Target, a GIY-YIG domain-containing protein: MSYFTYILRCSDDSFYTGSTNDIEKRLHEHNNLKSGAHYTKIRRPVELVYHEVFETMSEARKREYVIKQLTRKEKMILIEDCET

Starting nanobody (both chains numbered sequentially): QVQLVESGGGVVQPGRSLRLSCAASGSIIYFPLMGWYRQAPGKQRELVASISSSGSRTNYADSVKGRFTISRDNSKNTMYLQMNSLKPEDTAVYYCYAKGGYYTYYGDREKYDYWGQGTQVTVSS

Computed backbone of the complex, before any changes:
């Protein structure tokens, strides 16, 4: 089973980082459902701009923590789409 | 592993249109960026157009702006390039590209991107 750490670009051009075992389902939740995160629900629509695949949720959550500590500029380098 | 297969290339006269398709063997919702590149004989491969995962953000090479339109249909796992008003300088092999993500393998992050095999477009009178 695959686990994912991901970055979304929100409608206000901010970034959201999360982890999941089903990116397609989670992206649908973020954009359309009550079960999405508050941050993304008030900034819809959101789109996937980056992901990493892991064998365990523990690895994905550790990476999520690391990415959340990055500055916007560092996240853009990670995404390979630099906008200032 | 996802495979990308281009179709729709051919030989056409200047001023005519072609529509290229890039069919993926799996879900393309995982690709934050997809695009078309082209390579003419003796030249470097160049970006023609790119499109974000939702389709909301697109970019085009200056040489094709206003003539080419990129799109993607995530429900059909297919990306398209509508090429109008074709010119001889558009002659090239066109490649489908999809930017994936990363796997961690023995502690190292390894990028996984996908390229199609290419389809020939020839614009000649």
């Amino acid at each position: 089973m695959s686990y994912f750490t991901y970055i979304l670009r929100c409608s206000d051009d901010s970034f959201y980082t999360g982890s999941t075992n089903d990116i397609e389902k989670r992206l649908h939740e973020h954009n359309n459902l009550k079960s999405g995160a508050h941050y993304t629900k008030i900034r819809r629509p959101v789109e996937l701009v980056y992901h990493e695949v892991f064998e365990t949720m523990s690895e994905a959550r550790k990476r999520e923590y690391v990415i959340k500590q990055l500055t916007r500029k560092e996240k853009m380098i990670l995404i390979e789409d630099c906008e200032t | 592993q996802v495979q990308l297969v281009e179709s729709g290339g051919g030989v056409v006269q200047p001023g005519r249109s072609l529509r290229l398709s890039c069919a993926a063997s799996g879900s393309i919702i995982y690709f934050p960026l997809m695009g078309w590149y082209r390579q003419a004989p003796g030249k470097q491969r160049e970006l023609v157009a790119s499109i974000s995962s939702s389709g909301s953000r697109t970019n085009y090479a200056d040489s094709v702006k206003g003539r080419f339109t990129i799109s993607r249909d995530n429900s059909k796992n297919t990306m398209y390039l509508q090429m109008n008003s074709l010119k001889p300088e558009d002659t090239a092999v066109y490649y489908c590209y999809a930017k994936g993500g990363y796997y961690t393998y023995y502690g190292d992050r390894e990028k996984y991107d996908y390229w199609g095999q290419g389809t020939q477009v020839t614009v000649s009178s």

All structures and outcomes described here were computed rather than measured.

## Design 1

Binder Arg109, which formed a salt bridge with target Glu52 and a hydrogen bond with Tyr50, was changed to Ile. Incorporating this change was predicted to reduce affinity. No reliable binding pose emerged, possibly because Ile can supply neither polar interaction.

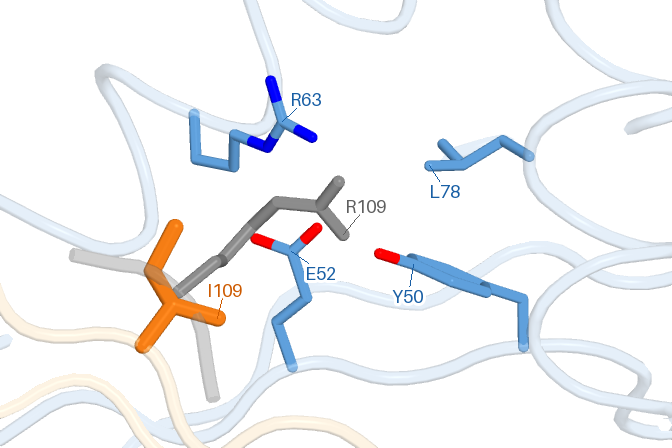
Arg109 to Ile (old side chain gray, new orange), with target Tyr50, Glu52 and Arg63 (blue). Each close-up shows one of several predicted models, with close polar atoms joined by dashes; the description keeps to bonds found in a majority of the models.

## Design 2

Binder Ser27 only grazed target Glu24. With Ser27 to Gly in place, predicted binding fell. The binder's placement became uncertain; so faint a contact does not explain this, although Gly may have loosened CDR1.

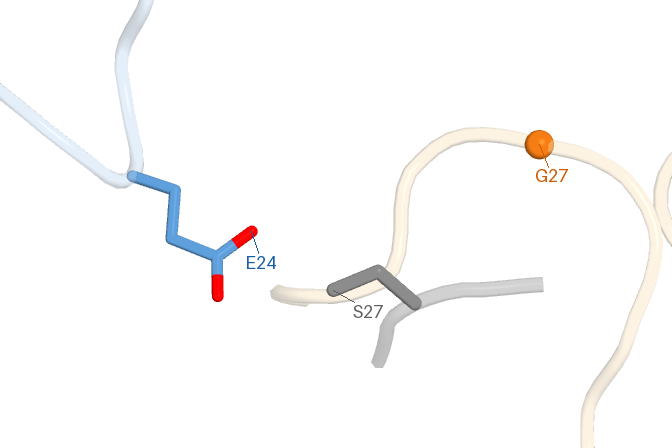
Ser27 to Gly, overlaid on the baseline pose, with target Glu24.

## Design 3

Ser54 to Lys was examined at a binder position whose backbone and side chain both hydrogen-bonded to target Glu47. Modelled binding was greatly diminished, and no dependable pose was found. Despite its complementary charge, Lys may have been too long for this turn.

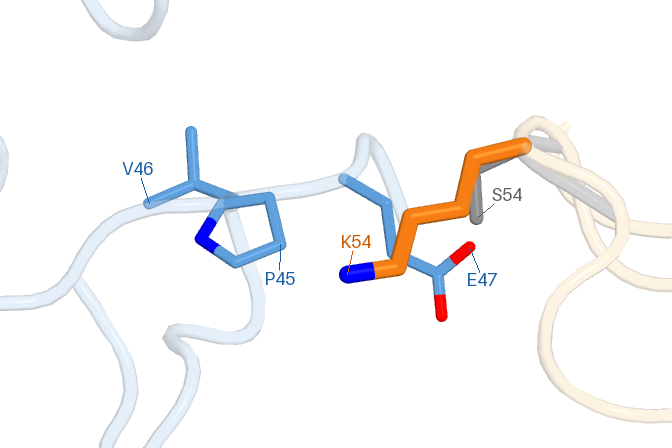
Ser54 to Lys, overlaid on the baseline pose, with target Pro45, Val46 and Glu47.

## Design 4

The binder received Ile29 to Pro, Gly100 to Ala and Arg109 to Lys. Ile29 had rested against target Glu24 and Leu27, Gly100 had brushed His51, and Arg109 had engaged Tyr50 and Glu52. Predicted binding got much worse. No clear complex formed in the model; Pro may have distorted CDR1, but its effect was not isolated.

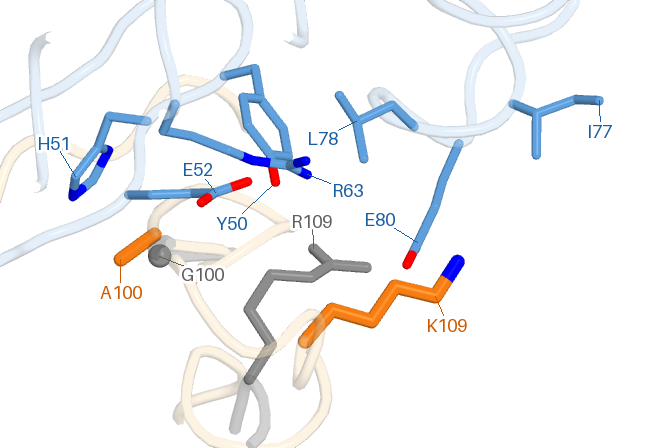
Arg109 to Lys and Gly100 to Ala, overlaid on the baseline pose, with target Tyr50, His51 and Glu52.

## Design 5

This binder carried Ile28 to Val, Tyr30 to His and Gly100 to Ser. Only Tyr30 had made substantial contact, lying against target Phe4 and Ile23 with its backbone hydrogen-bonded to His51. The mutant's computed binding was sharply diminished, and its pose was unresolved. The smaller, more polar His may have covered that hydrophobic patch poorly, though the other changes could have contributed.

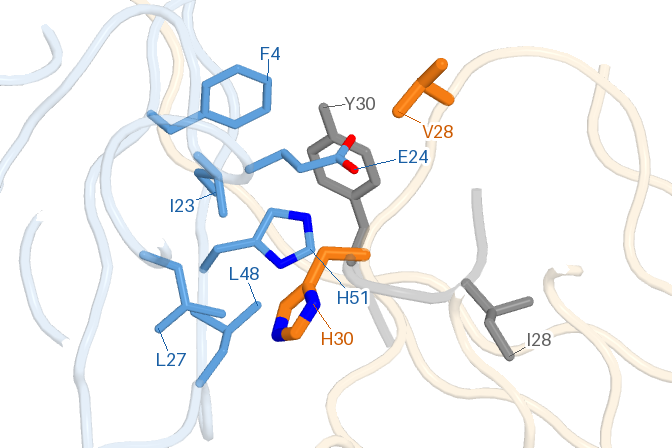
Tyr30 to His and Ile28 to Val, overlaid on the baseline pose, with target Phe4, Ile23 and His51.

## Design 6

Binder Lys99, then without a persistent target contact, was changed to Tyr. This was predicted to reduce affinity greatly. No trustworthy pose resulted, and the contacts offered no explanation.

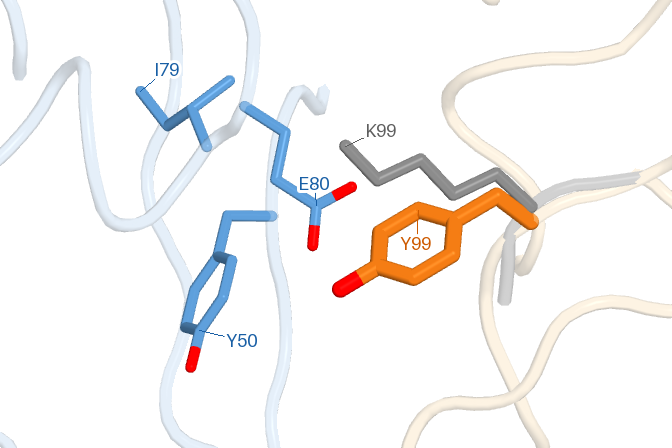
Lys99 to Tyr, overlaid on the baseline pose, with target Tyr50, Ile79 and Glu80.

## Design 7

Arg57 to Tyr, Tyr102 to Phe and Arg109 to Gly were combined. Binder Arg57 had touched target Arg9, while Tyr102 and Arg109 had both contacted target Tyr50 and Glu52. The Tyr102 backbone had also paired with target His51 and Val53. With these changes in place, predicted binding fell steeply. No pose could be assigned confidently; losing Arg109 plausibly contributed, as in design 1.

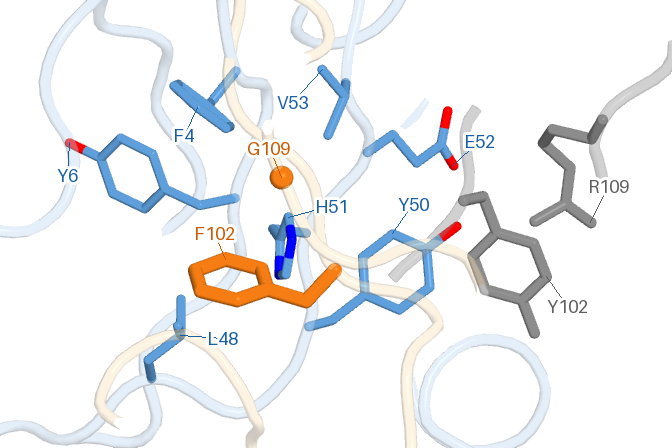
Tyr102 to Phe and Arg109 to Gly, overlaid on the baseline pose, with target Tyr50 through Val53.

## Design 8

Thr104 to Val was examined where the binder leaned on target Phe54. Predicted binding was enhanced, and this design became the baseline. Val104 contacted target Glu52 and Phe54 and formed a backbone-to-backbone hydrogen bond with Val53, although binder Arg109 and Tyr112 lost some packing. Val replaces a hydroxyl with a methyl and favors an extended backbone, which probably suited both the aromatic neighbor and pairing with the target strand.

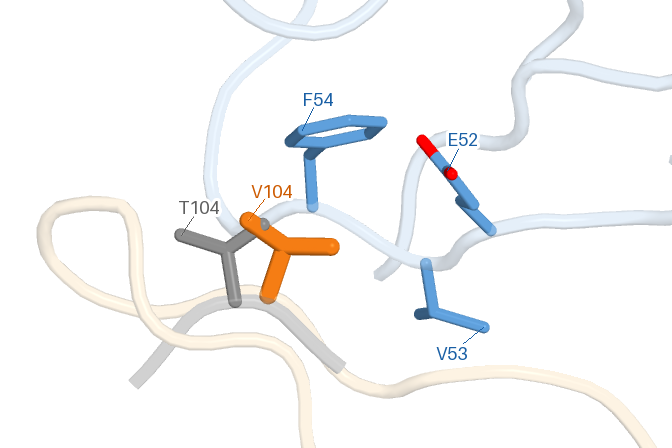
Thr104 to Val, with target Glu52, Val53 and Phe54.

## Design 9

CDR2 received Gly55 to Val, Ser56 to Thr and Arg57 to Leu. In the baseline, Gly55 skimmed target Glu47, Ser56 hydrogen-bonded to it, and Arg57 formed salt bridges with target Asp13 and Glu47. Modelled binding got far worse. The new residues retained only a faint contact with target Arg9, suggesting that this acidic patch needed polar partners. Replacing Gly may also have strained the turn.

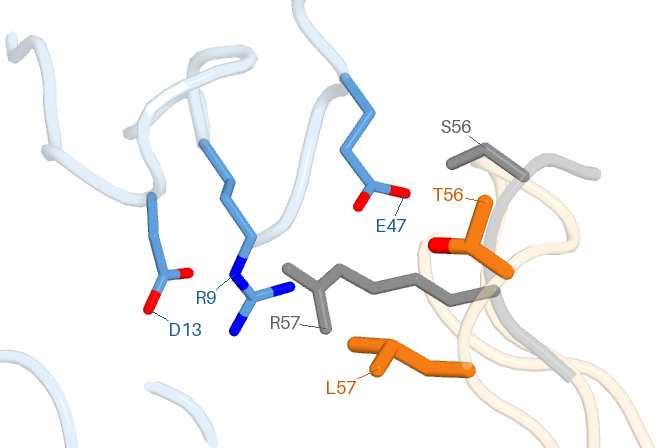
Arg57 to Leu and Ser56 to Thr, with target Arg9, Asp13 and Glu47.

## Design 10

Ser53 to Lys replaced a binder side chain hydrogen-bonded to the backbone of target Leu48. The mutant's predicted binding was severely diminished. It lacked a credible pose, perhaps because a long, charged residue could not fit so near the target backbone.

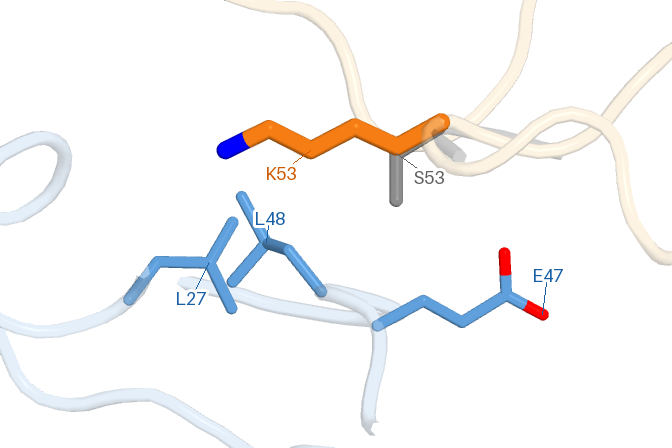
Ser53 to Lys, overlaid on the baseline pose, with target Leu27, Glu47 and Leu48.

## Design 11

Binder Ser56, a hydrogen-bond partner of target Glu47, was changed to Phe. Incorporating it left predicted affinity about the same, and the baseline was retained. Phe56 found no lasting contact, while binder Tyr102 gained one with target Cys82. The Ser56 hydrogen bond therefore appeared dispensable.

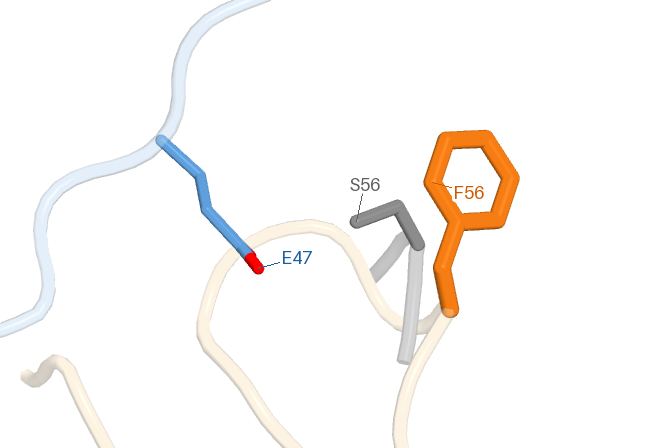
Ser56 to Phe, with target Glu47.

## Design 12

Binder Tyr102 lay against target Tyr50, hydrogen-bonded to Asp81 and paired with the His51 and Val53 backbone. With Tyr102 to Leu in place, computed binding fell. Leu kept the pairing and touched target Tyr50, Glu52 and Cys82, but lost the Asp81 bond, suggesting that the ring or its hydroxyl mattered.

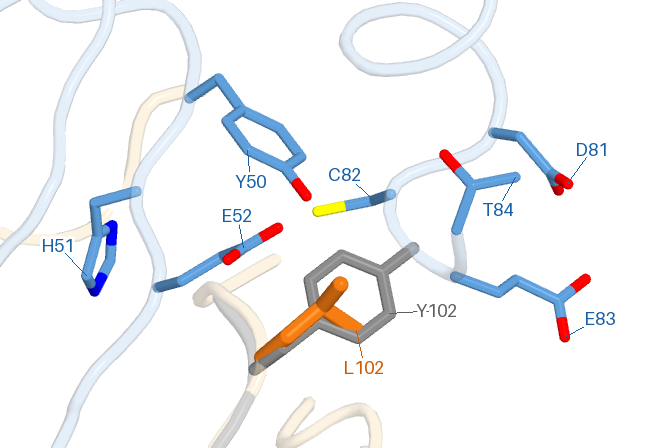
Tyr102 to Leu, with target Tyr50, Glu52, Asp81 and Cys82.

## Design 13

Gly101 to His was examined at a binder position that scarcely reached target His51. Predicted binding was strongly diminished. His101 hydrogen-bonded to target His51 and pressed against it and Val53, but binder Tyr112 lost its bond to His51 and Val104 its contact with target Glu52. The added bulk probably disturbed the seating of CDR3.

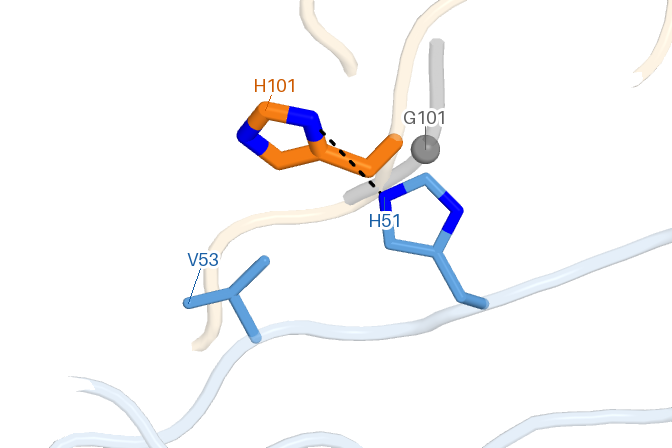
Gly101 to His, with target His51 and Val53.

## Design 14

CDR3 received Gly101 to Asn, Val104 to Gly and Tyr105 to Ser. Gly101 had grazed target His51, Val104 had engaged Glu52 through Phe54, and Tyr105 had touched Glu55. Expected binding got much worse, with no well-defined pose. Crowding at position 101 and lost packing at the other two were both plausible causes.

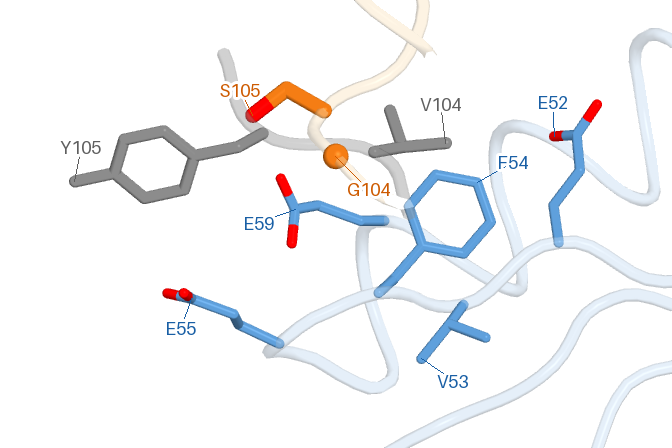
Val104 to Gly and Tyr105 to Ser, with target Glu52 through Glu55.

## Design 15

This binder carried Ile29 to Tyr, Tyr102 to Ile and Tyr103 to Phe. Ile29 had contacted target Glu24 and Leu27, Tyr102 the target strand and Asp81, and Tyr103 target Val53. The mutant's modelled binding was diminished. Most contacts persisted and some were added, but the Asp81 bond disappeared, and binder Tyr30 and Val104 lost some packing. The resemblance to design 12 suggested, without proving, a cost at position 102.

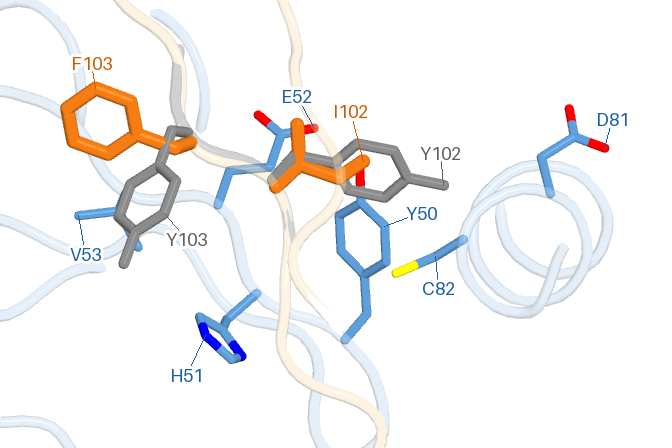
Tyr102 to Ile and Tyr103 to Phe, with target Tyr50, Val53 and Asp81.

## Design 16

Ile29 to Val shortened the binder side chain resting on target Glu24 and Leu27. The change was predicted to leave affinity essentially unaltered and was not kept. Val29 touched only Glu24, but renewed packing by binder Arg109 and Tyr112 may have compensated.

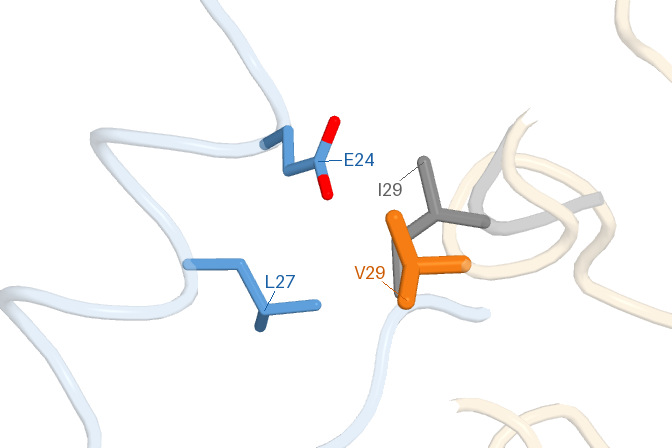
Ile29 to Val, with target Glu24 and Leu27.

## Design 17

Binder Arg57 formed salt bridges with target Asp13 and Glu47 while adjoining the like-charged Arg9. With Arg57 to Asn in place, predicted binding fell. Asn57 made only a hydrogen bond to Glu47, and several contacts elsewhere were lost. Attraction to the acids had apparently outweighed repulsion from Arg9.

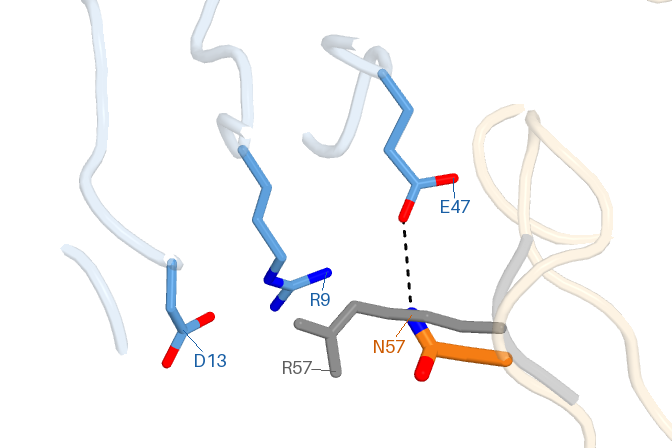
Arg57 to Asn, with target Arg9, Asp13 and Glu47.

## Design 18

Pro32 to Val was examined where the binder met target Val49. Computed binding was enhanced, and the change joined Val104 in the baseline. Val32 reached target Leu48 as well as Val49. This broader hydrophobic contact probably outweighed the loss of binder Arg109's salt bridge to target Glu52 and Tyr105's contact with target Glu55.

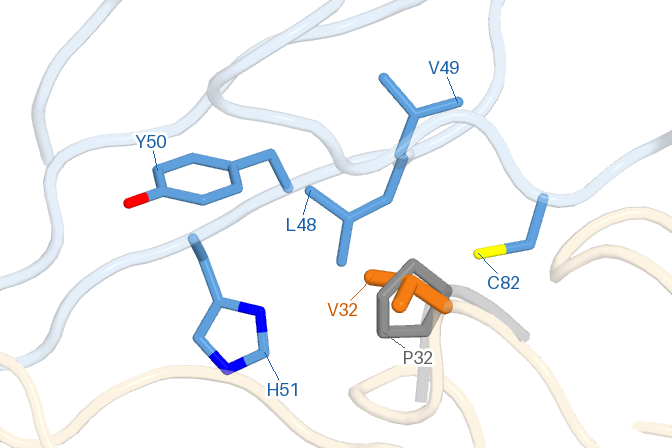
Pro32 to Val, with target Leu48, Val49 and Tyr50.

## Design 19

The binder received Ser53 to Asn, Ser54 to Asn and Tyr112 to Thr. The old residues had hydrogen-bonded to target Leu48, Glu47 and His51, respectively. Predicted binding got better, and all three changes were kept. Both Asn backbones hydrogen-bonded to target Glu47, whereas Thr112 made no consistent contact. Binder Gly101 gained a backbone bond to target His51, and Arg109 recovered its Glu52 salt bridge. The loops may have settled more favorably, but no single change could be credited.

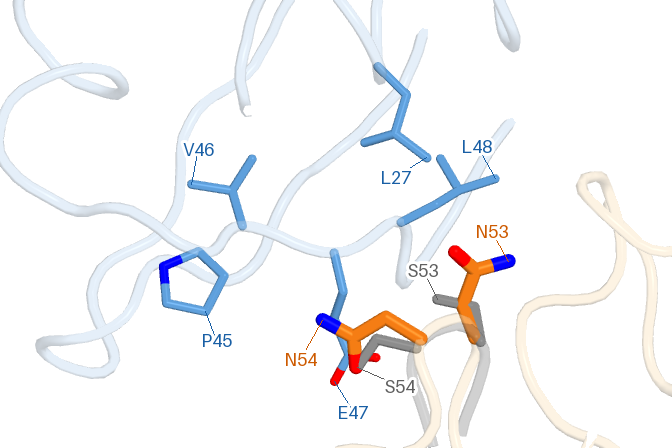
Ser53 to Asn and Ser54 to Asn, with target Glu47 and Leu48.

## Final design

Design 19 was the best overall, with predicted binding far better than the start. It combined Pro32 to Val, Ser53 to Asn, Ser54 to Asn, Thr104 to Val and Tyr112 to Thr.

Final sequence: QVQLVESGGGVVQPGRSLRLSCAASGSIIYFVLMGWYRQAPGKQRELVASISNNGSRTNYADSVKGRFTISRDNSKNTMYLQMNSLKPEDTAVYYCYAKGGYYVYYGDREKTDYWGQGTQVTVSS

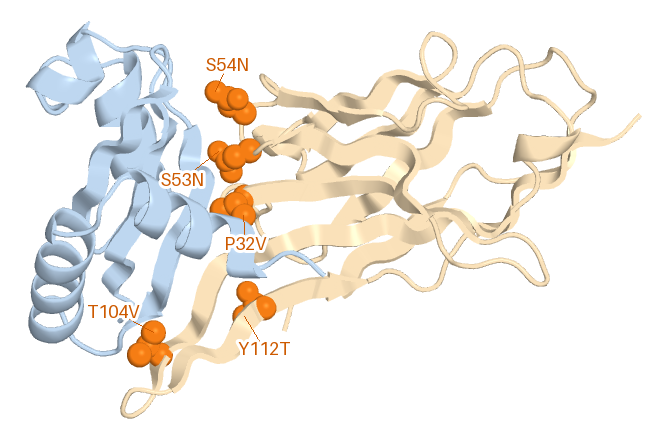
The final complex, with the target pale blue, the binder pale orange and the changed side chains as orange spheres.

The predictions favored a binder whose CDR3 paired backbone to backbone with the target strand at His51 and Val53. That arrangement was best served by Gly at binder position 101, Tyr at 102 and hydrophobic, branched Val at 104, with Arg109 facing target Tyr50 and Glu52. In CDR1, they favored aromatic Tyr30 against target Phe4 and Ile23, and Val32 against target Leu48 and Val49. In CDR2, they favored compact polar residues at 53 and 54 beside target Glu47, and positively charged Arg57 near target Asp13. Binder position 29 tolerated Val, and 56 tolerated Phe.

The predictions argued against Lys at binder positions 53 or 54, bulk at 101, aliphatic residues at 102 and removal of Arg57 or Arg109. Gly at 27 and Tyr at 99 were also disfavored, so a position with little target contact was not necessarily free to change.